Scientist: The target is a SnoaL-like domain-containing protein: MTDDTEIRAVIDRWIASIQACDLDGVTAAHTEDIVLFDVPIPYDGLRGIEQYRASWPDLFAYLRSGAVLELVELDVTAGDTVAFARGLMRLGTPEDIAADPDKRLRTTIGLRKVGGEWLIAHEHHSLPQT

The starting design is a 66-residue minibinder: SIFEEIEKSAKKKGLDVTLDKNNYVEEDGKLYFFLKDDKGYILIVIYDKDKKEVTVKYLLGAYYFQ

Predicted complex (target, then binder):
Amino acid sequence: MTDDTEIRAVIDRWIASIQACDLDGVTAAHTEDIVLFDVPIPYDGLRGIEQYRASWPDLFAYLRSGAVLELVELDVTAGDTVAFARGLMRLGTPEDIAADPDKRLRTTIGLRKVGGEWLIAHEHHSLPQT
Amino acid sequence: SIFEEIEKSAKKKGLDVTLDKNNYVEEDGKLYFFLKDDKGYILIVIYDKDKKEVTVKYLLGAYYFQ
Repeated sequence: MTDDTEIRAVIDRWIASIQACDLDGVTAAHTEDIVLFDVPIPYDGLRGIEQYRASWPDLFAYLRSGAVLELVELDVTAGDTVAFARGLMRLGTPEDIAADPDKRLRTTIGLRKVGGEWLIAHEHHSLPQT
Repeated sequence: SIFEEIEKSAKKKGLDVTLDKNNYVEEDGKLYFFLKDDKGYILIVIYDKDKKEVTVKYLLGAYYFQ
């Protein structure tokens, strides 16, 4: 399996775990020292797997309300031990997505190869300003 | 009603809305209401049943209502 294929599989499993509201699956794809720059505060982001884990319950409630997370596009650039990916996603109920099909959640993902496994070490999420 | 109490607390925090009594999620002792603003961003009103506290925020935004 190439590094590109393996990284895509890691990200696909991460997204599947999110849709399943599987917090252990979501965190398993990540390094202990994950840094998350998400749209909400805190200004310096979330740092470490414990803060990352704690950030998911509200989004899981939204997904259980009928929302879905869909991967629209994924571009991977892999070196030997570090990589990054650019993701375009849709997040919303099917009705909301149908009403605004061009809306995107933009994601940049940094990865490191740790013990022969690719793990997510950084996420940066943004919404286009309207 | 509890919905009216939640609405009053949300209004005090700057969000004047009528909550859908038939469209919310109850999980881990909390009630979650999901709404959209005029631009389509997702607003969330969370009622913690144990603490009797309301949080109002954008789900994927940098803003909390105070």

How does it sit?

Colleague: All structures and outcomes here are computed; none is measured. The binder lays its strands across a helical stretch of the target. Binder Y32 and K57 engage target D58, F34 rests on target A61, Y62 and S65, and E27 pairs with target R64. Further out, binder K36 pairs with target D96, and Y41 reaches target L127 and T130.

Scientist: Does Y32H/F34Y improve binding, or is it a liability?

Colleague: It's predicted to be a serious liability. In the parent, the best design so far, binder Y32 hydrogen-bonds to target D58, and F34 lies against target Y62. With a shorter ring at one site and an added hydroxyl at the other, no reliable pose emerges. Either mutation could be responsible.

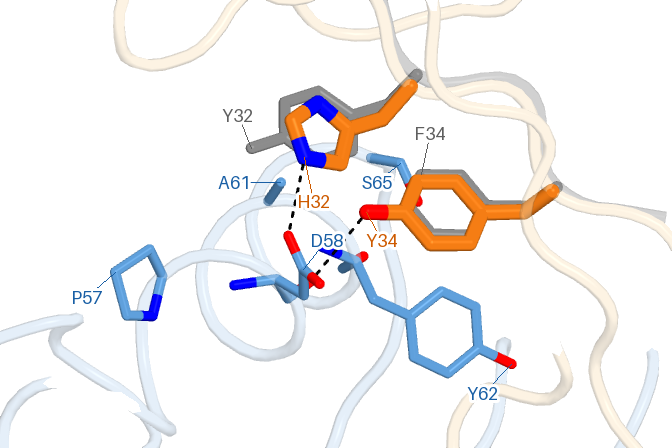
Binder Y32H/F34Y near target D58, A61 and Y62, with old side chains gray, new ones orange and target residues blue. The close-ups each come from a single predicted structure, whose polar contacts are dashed; some don't hold up in repeat predictions, and the text doesn't count them.

Scientist: How does F34L/K39L compare with the parent?

Colleague: It probably underperforms by a wide margin, and its placement becomes uncertain. Binder K39 only grazes target T130, so I suspect the loss of F34's broad ring, though this pair can't establish that.

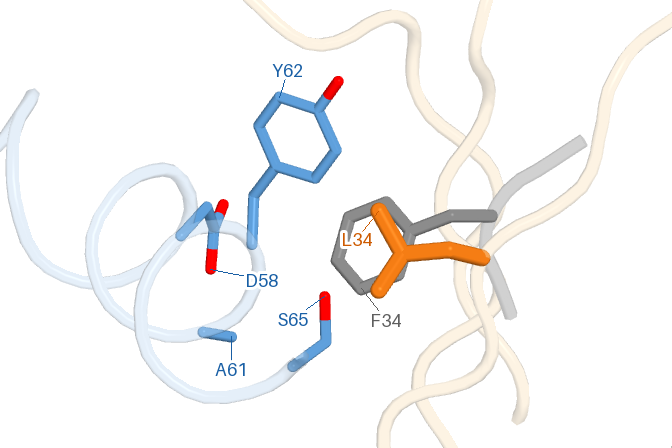
Binder F34L near target A61, Y62 and S65.

Scientist: True or false: E4D/V54I would outperform the parent.

Colleague: False, it's predicted to underperform. Neither binder position, in the helix and fourth strand respectively, holds steady contact before or after. Binder L59 loses target D58 while L60 gains target L127, but that doesn't clearly explain the decline.

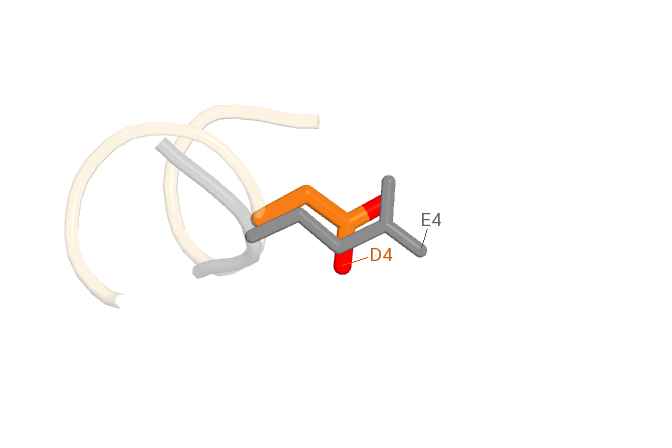
Binder E4D, with no target residue close enough to draw.

Scientist: Does N23H help or hurt?

Colleague: Neither; it's predicted to be neutral. This binder loop position has no lasting contact as asparagine or histidine. Binder L60 picks up target L127, without evident benefit.

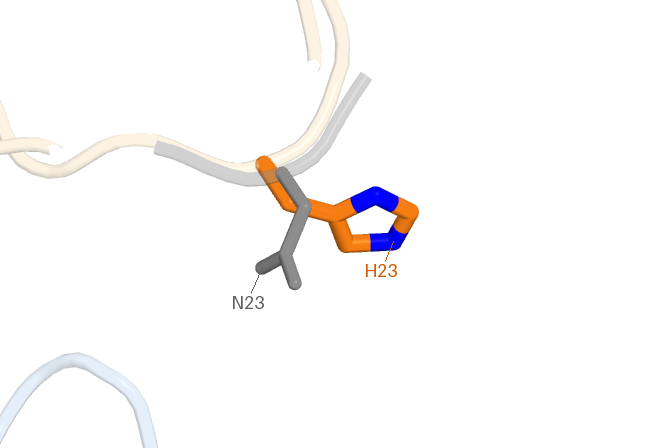
Binder N23H, with no target residue within drawing range.

Scientist: How do you rate Y41R/A62F?

Colleague: It probably matches the parent. Binder Y41 lies against target K103 and L127 and hydrogen-bonds to T130 and the P128 backbone; arginine keeps none of this. Binder F62 only brushes target V39, and binder Y64 loses target I41. Those peripheral contacts seem dispensable.

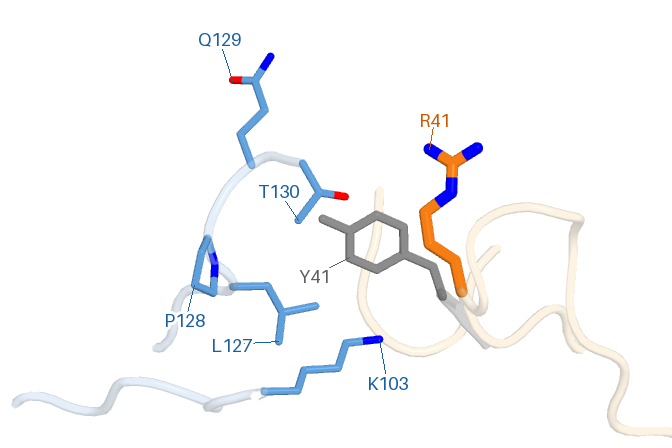
Binder Y41R near target K103, L127, P128 and T130.

Scientist: True or false: F34Y alone would beat the parent.

Colleague: False, it's predicted to fall far behind, with no dependable pose. The sole difference is a hydroxyl. I infer that the snug site against target A61, Y62 and S65 has no room or hydrogen-bond partner for it.

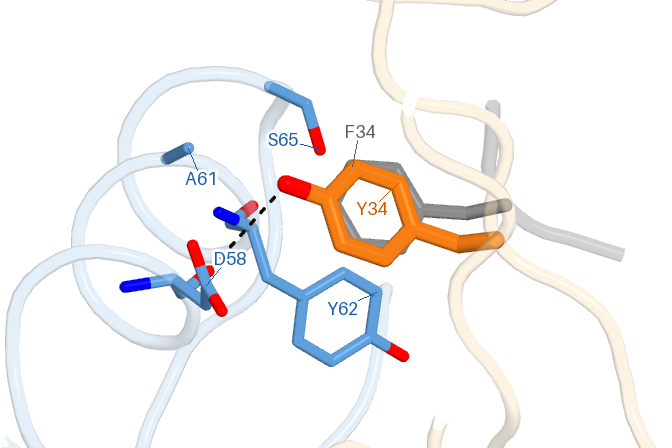
Binder F34Y beside target A61, Y62 and S65.

Scientist: Is F34Y/L59F an improvement or a liability?

Colleague: A large predicted liability, again without a trustworthy pose. Binder L59 normally nestles against target D58, L59 and Y62. Since F34Y is damaging alone, we learn only that a larger side chain here doesn't rescue it.

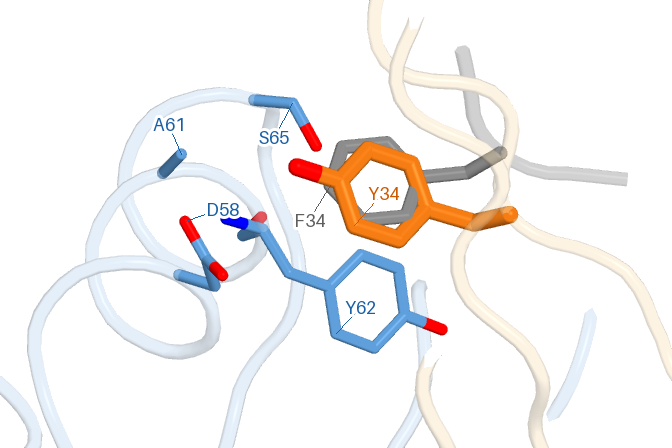
Binder F34Y near target D58, A61, Y62 and S65.

Scientist: How does I44K/K57R fare?

Colleague: It probably matches the parent. Binder R57 gives up lysine's salt bridge to target D58, but K44 forms one where isoleucine hardly reached. The positive partner seems simply to move to the neighboring strand. Binder E27 also loses its packing against target R64.

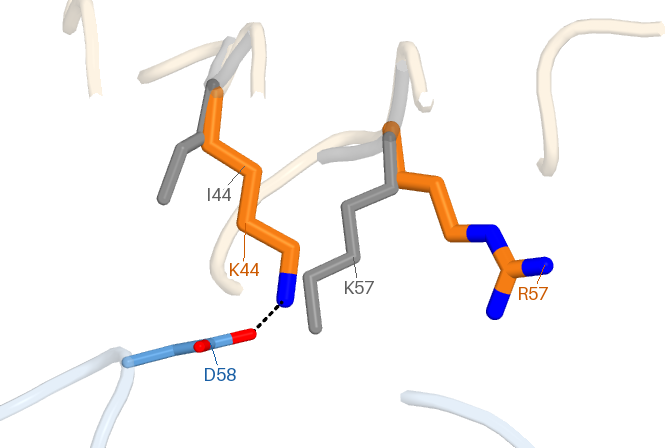
Binder I44K/K57R around target D58.

Scientist: True or false: E27I/K57F would outperform the parent.

Colleague: False, it's expected to do far worse, and its docking is uncertain. Hydrophobic side chains replace the binder's salt-bridge partners for target R64 and D58. That could leave those charges poorly satisfied, though the two effects can't be separated.

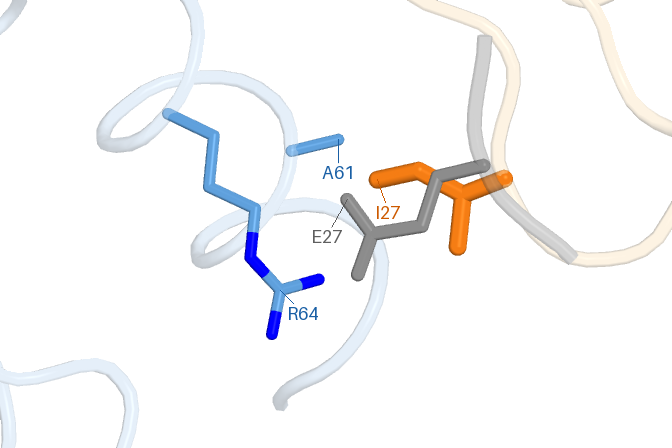
Binder E27I near target A61 and R64.

Scientist: Does K57E/L60Y improve binding, or weaken it?

Colleague: It's predicted to weaken it greatly, leaving no convincing pose. Binder K57's attraction to target D58 would become repulsion between acids, a plausible cause. But binder L60, which touches target L91, grows at the same time.

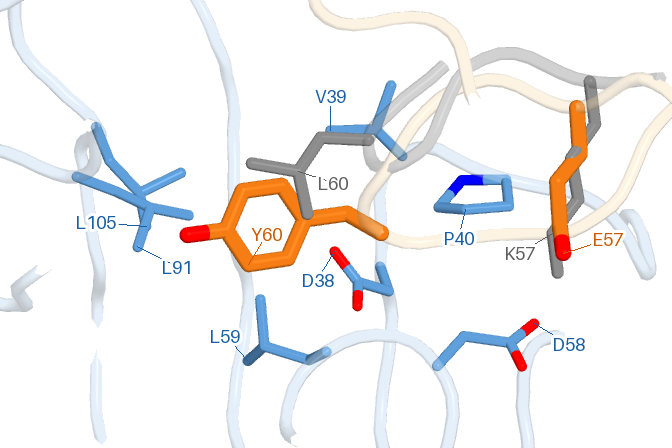
Binder K57E/L60Y laid onto the parent's pose, near target D58, L59 and L91.

Scientist: Where does Y32W/I44H stand against the parent?

Colleague: Probably far below it, with no settled placement. Tryptophan lacks the hydroxyl that binder Y32 offers target D58, and histidine adds a ring where I44 just skims that aspartate. Crowding or the lost hydrogen bond might explain it.

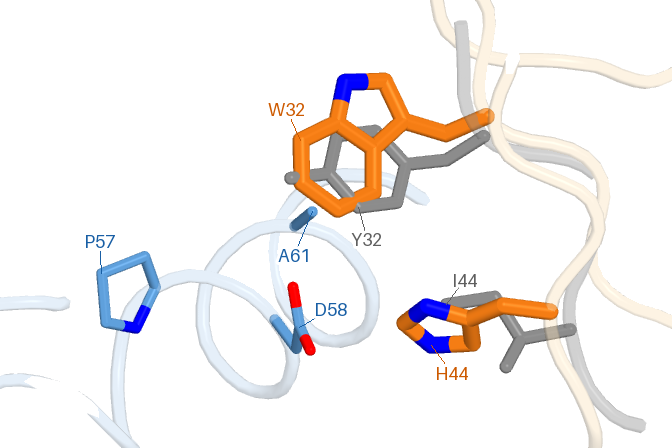
Binder Y32W/I44H near target P57, D58 and A61.

Scientist: True or false: E27W/G40Q would beat the parent.

Colleague: False, the two are predicted to tie. Binder W27 trades the salt bridge for packing against target P57, F60 and R64, and V25 also reaches that arginine. Binder Q40 loses glycine's backbone hydrogen bond to target K103. Gains and losses may cancel.

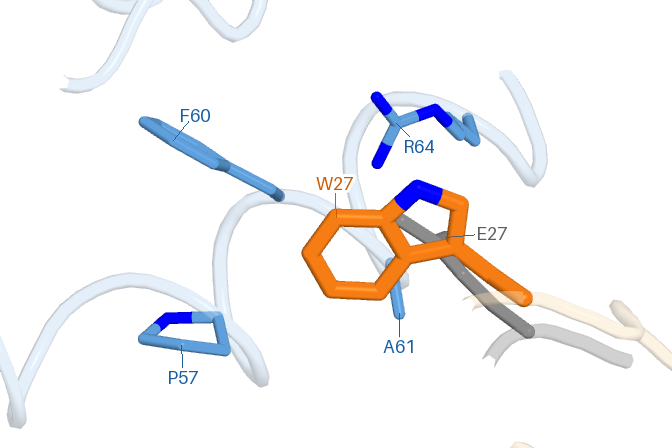
Binder E27W near target P57, F60 and R64.

Scientist: Is E27Q a help or a liability?

Colleague: It greatly improves predicted binding and becomes the parent. Binder Q27 replaces the salt bridge with a hydrogen bond to target R64, adds one to the P57 backbone, and rests on A61. An amide can donate as well as accept hydrogen bonds, which likely suits a site offering both arginine and a backbone carbonyl. Binder V25 and K57 also gain packing against target R64 and D58, respectively.

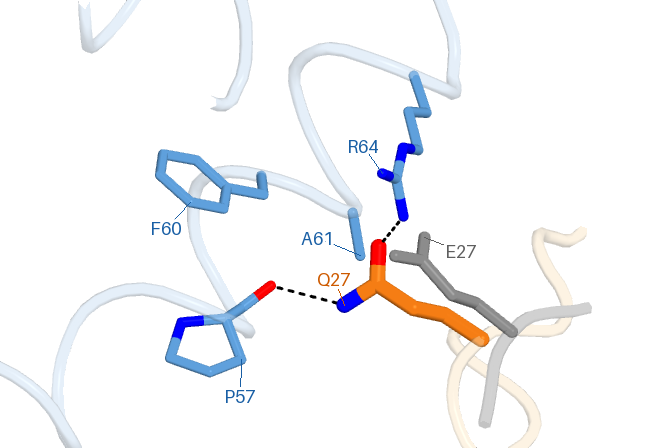
Binder E27Q near target P57, A61 and R64.

Scientist: How does L60Y compare with this parent?

Colleague: It probably matches it. Binder L60 here touches target L105, whereas tyrosine lies against target L91 and L127. So this hydrophobic patch accepts a ring, hinting that K57E was the trouble in the earlier pair, although the parent differs.

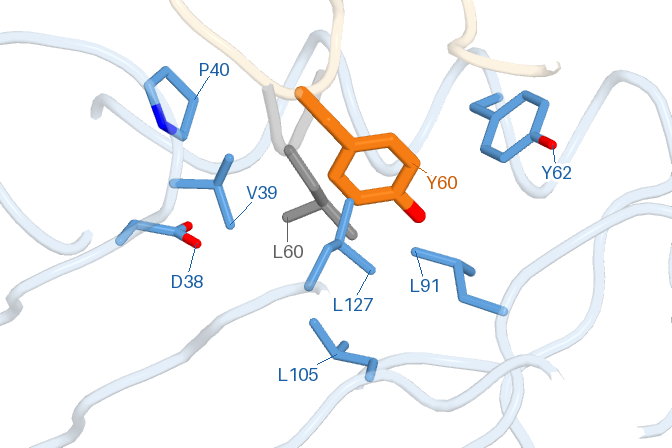
Binder L60Y near target L91, L105 and L127.

Scientist: True or false: L59K would outperform the parent.

Colleague: False, it's predicted to underperform. Lysine at binder position 59 keeps target L59 but loses Y62. The pose shifts, and binder K57 no longer packs against target D58. A flexible, charged side chain seems a poor fit between those largely nonpolar neighbors.

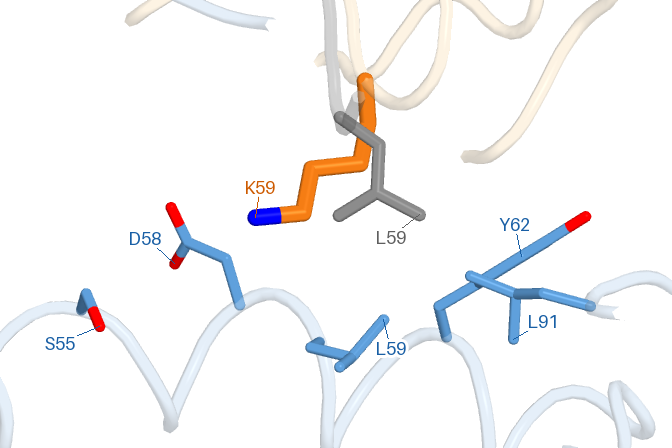
Binder L59K near target D58, L59 and Y62.

Scientist: Does I42V/I44V improve binding, or detract?

Colleague: It improves predicted binding and is carried forward. Both binder strand residues lose a carbon: V42 still meets target Y62, while V44 loses the faint touch on target D58. The pose shifts, and binder K57 loses packing against that aspartate. Smaller side chains may let the sheet seat better, but the contacts don't explain the gain.

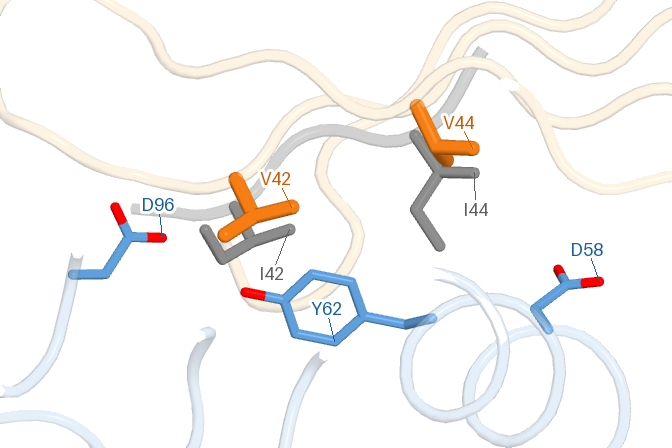
Binder I42V/I44V near target D58 and Y62.

Scientist: How does N23H fare on this background?

Colleague: It probably matches the parent. Neither side chain steadily engages the target from this binder loop, and binder L60's added contact with target L91 makes no evident difference.

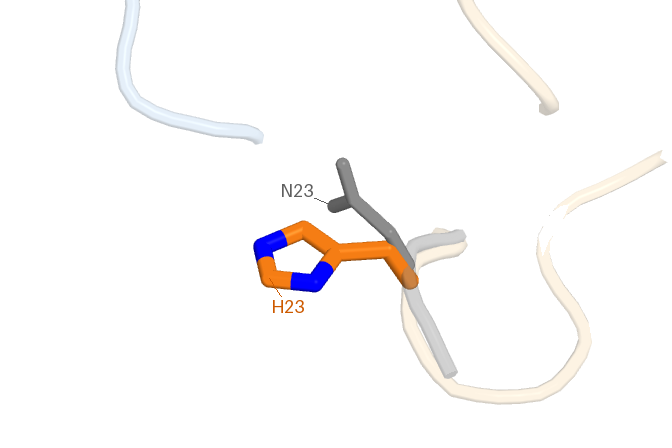
Binder N23H, with no target residue near enough to show.

Scientist: True or false: L60F/A62E would outperform the parent.

Colleague: True, it's predicted to, and both mutations stay. Binder L60 touches target L127, whereas F60 spreads across target L59, Y62, L91 and L127. Binder E62 only brushes target L127, where alanine had no steady contact, and binder Y64 gains a hydrogen bond to the target I41 backbone. Fuller hydrophobic packing is a plausible reason, but neither mutation is isolated, and tyrosine at 60 only tied.

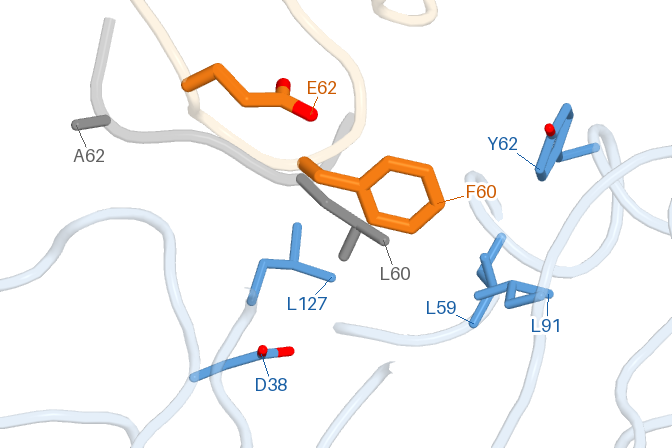
Binder L60F/A62E near target L59, Y62, L91 and L127.

Scientist: Which design is best overall?

Colleague: That one, combining E27Q/I42V/I44V/L60F/A62E: SIFEEIEKSAKKKGLDVTLDKNNYVEQDGKLYFFLKDDKGYVLVVIYDKDKKEVTVKYLFGEYYFQ

Its modelled interface is confident, and its predicted binding is far better than the starting design's.

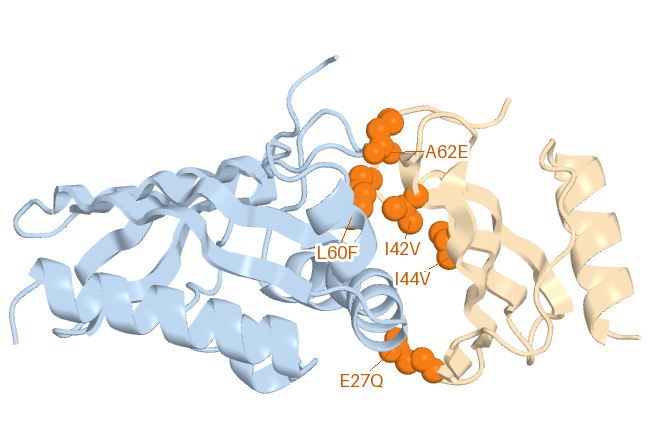
The final complex, target pale blue and binder pale orange, with side chains that differ from the start as orange spheres.

Scientist: So what does this target want from a binder?

Colleague: The predictions favor nonpolar packing around target Y62: phenylalanine at binder position 34, leucine at 59 and, with less certain individual credit, valines at 42 and 44 and phenylalanine at 60, reaching target L91 and L127. They favor glutamine at binder 27, linking target R64 and the P57 backbone. Target D58 appears to want binder Y32's hydroxyl and a nearby positive charge, such as binder K57.

They disfavor tyrosine at binder 34 and lysine at 59. Leucine at 34, replacing Y32, and an acidic or hydrophobic residue at 57 also look risky, though those appear only in paired mutations. Binder positions 23 and 41 seem more forgiving.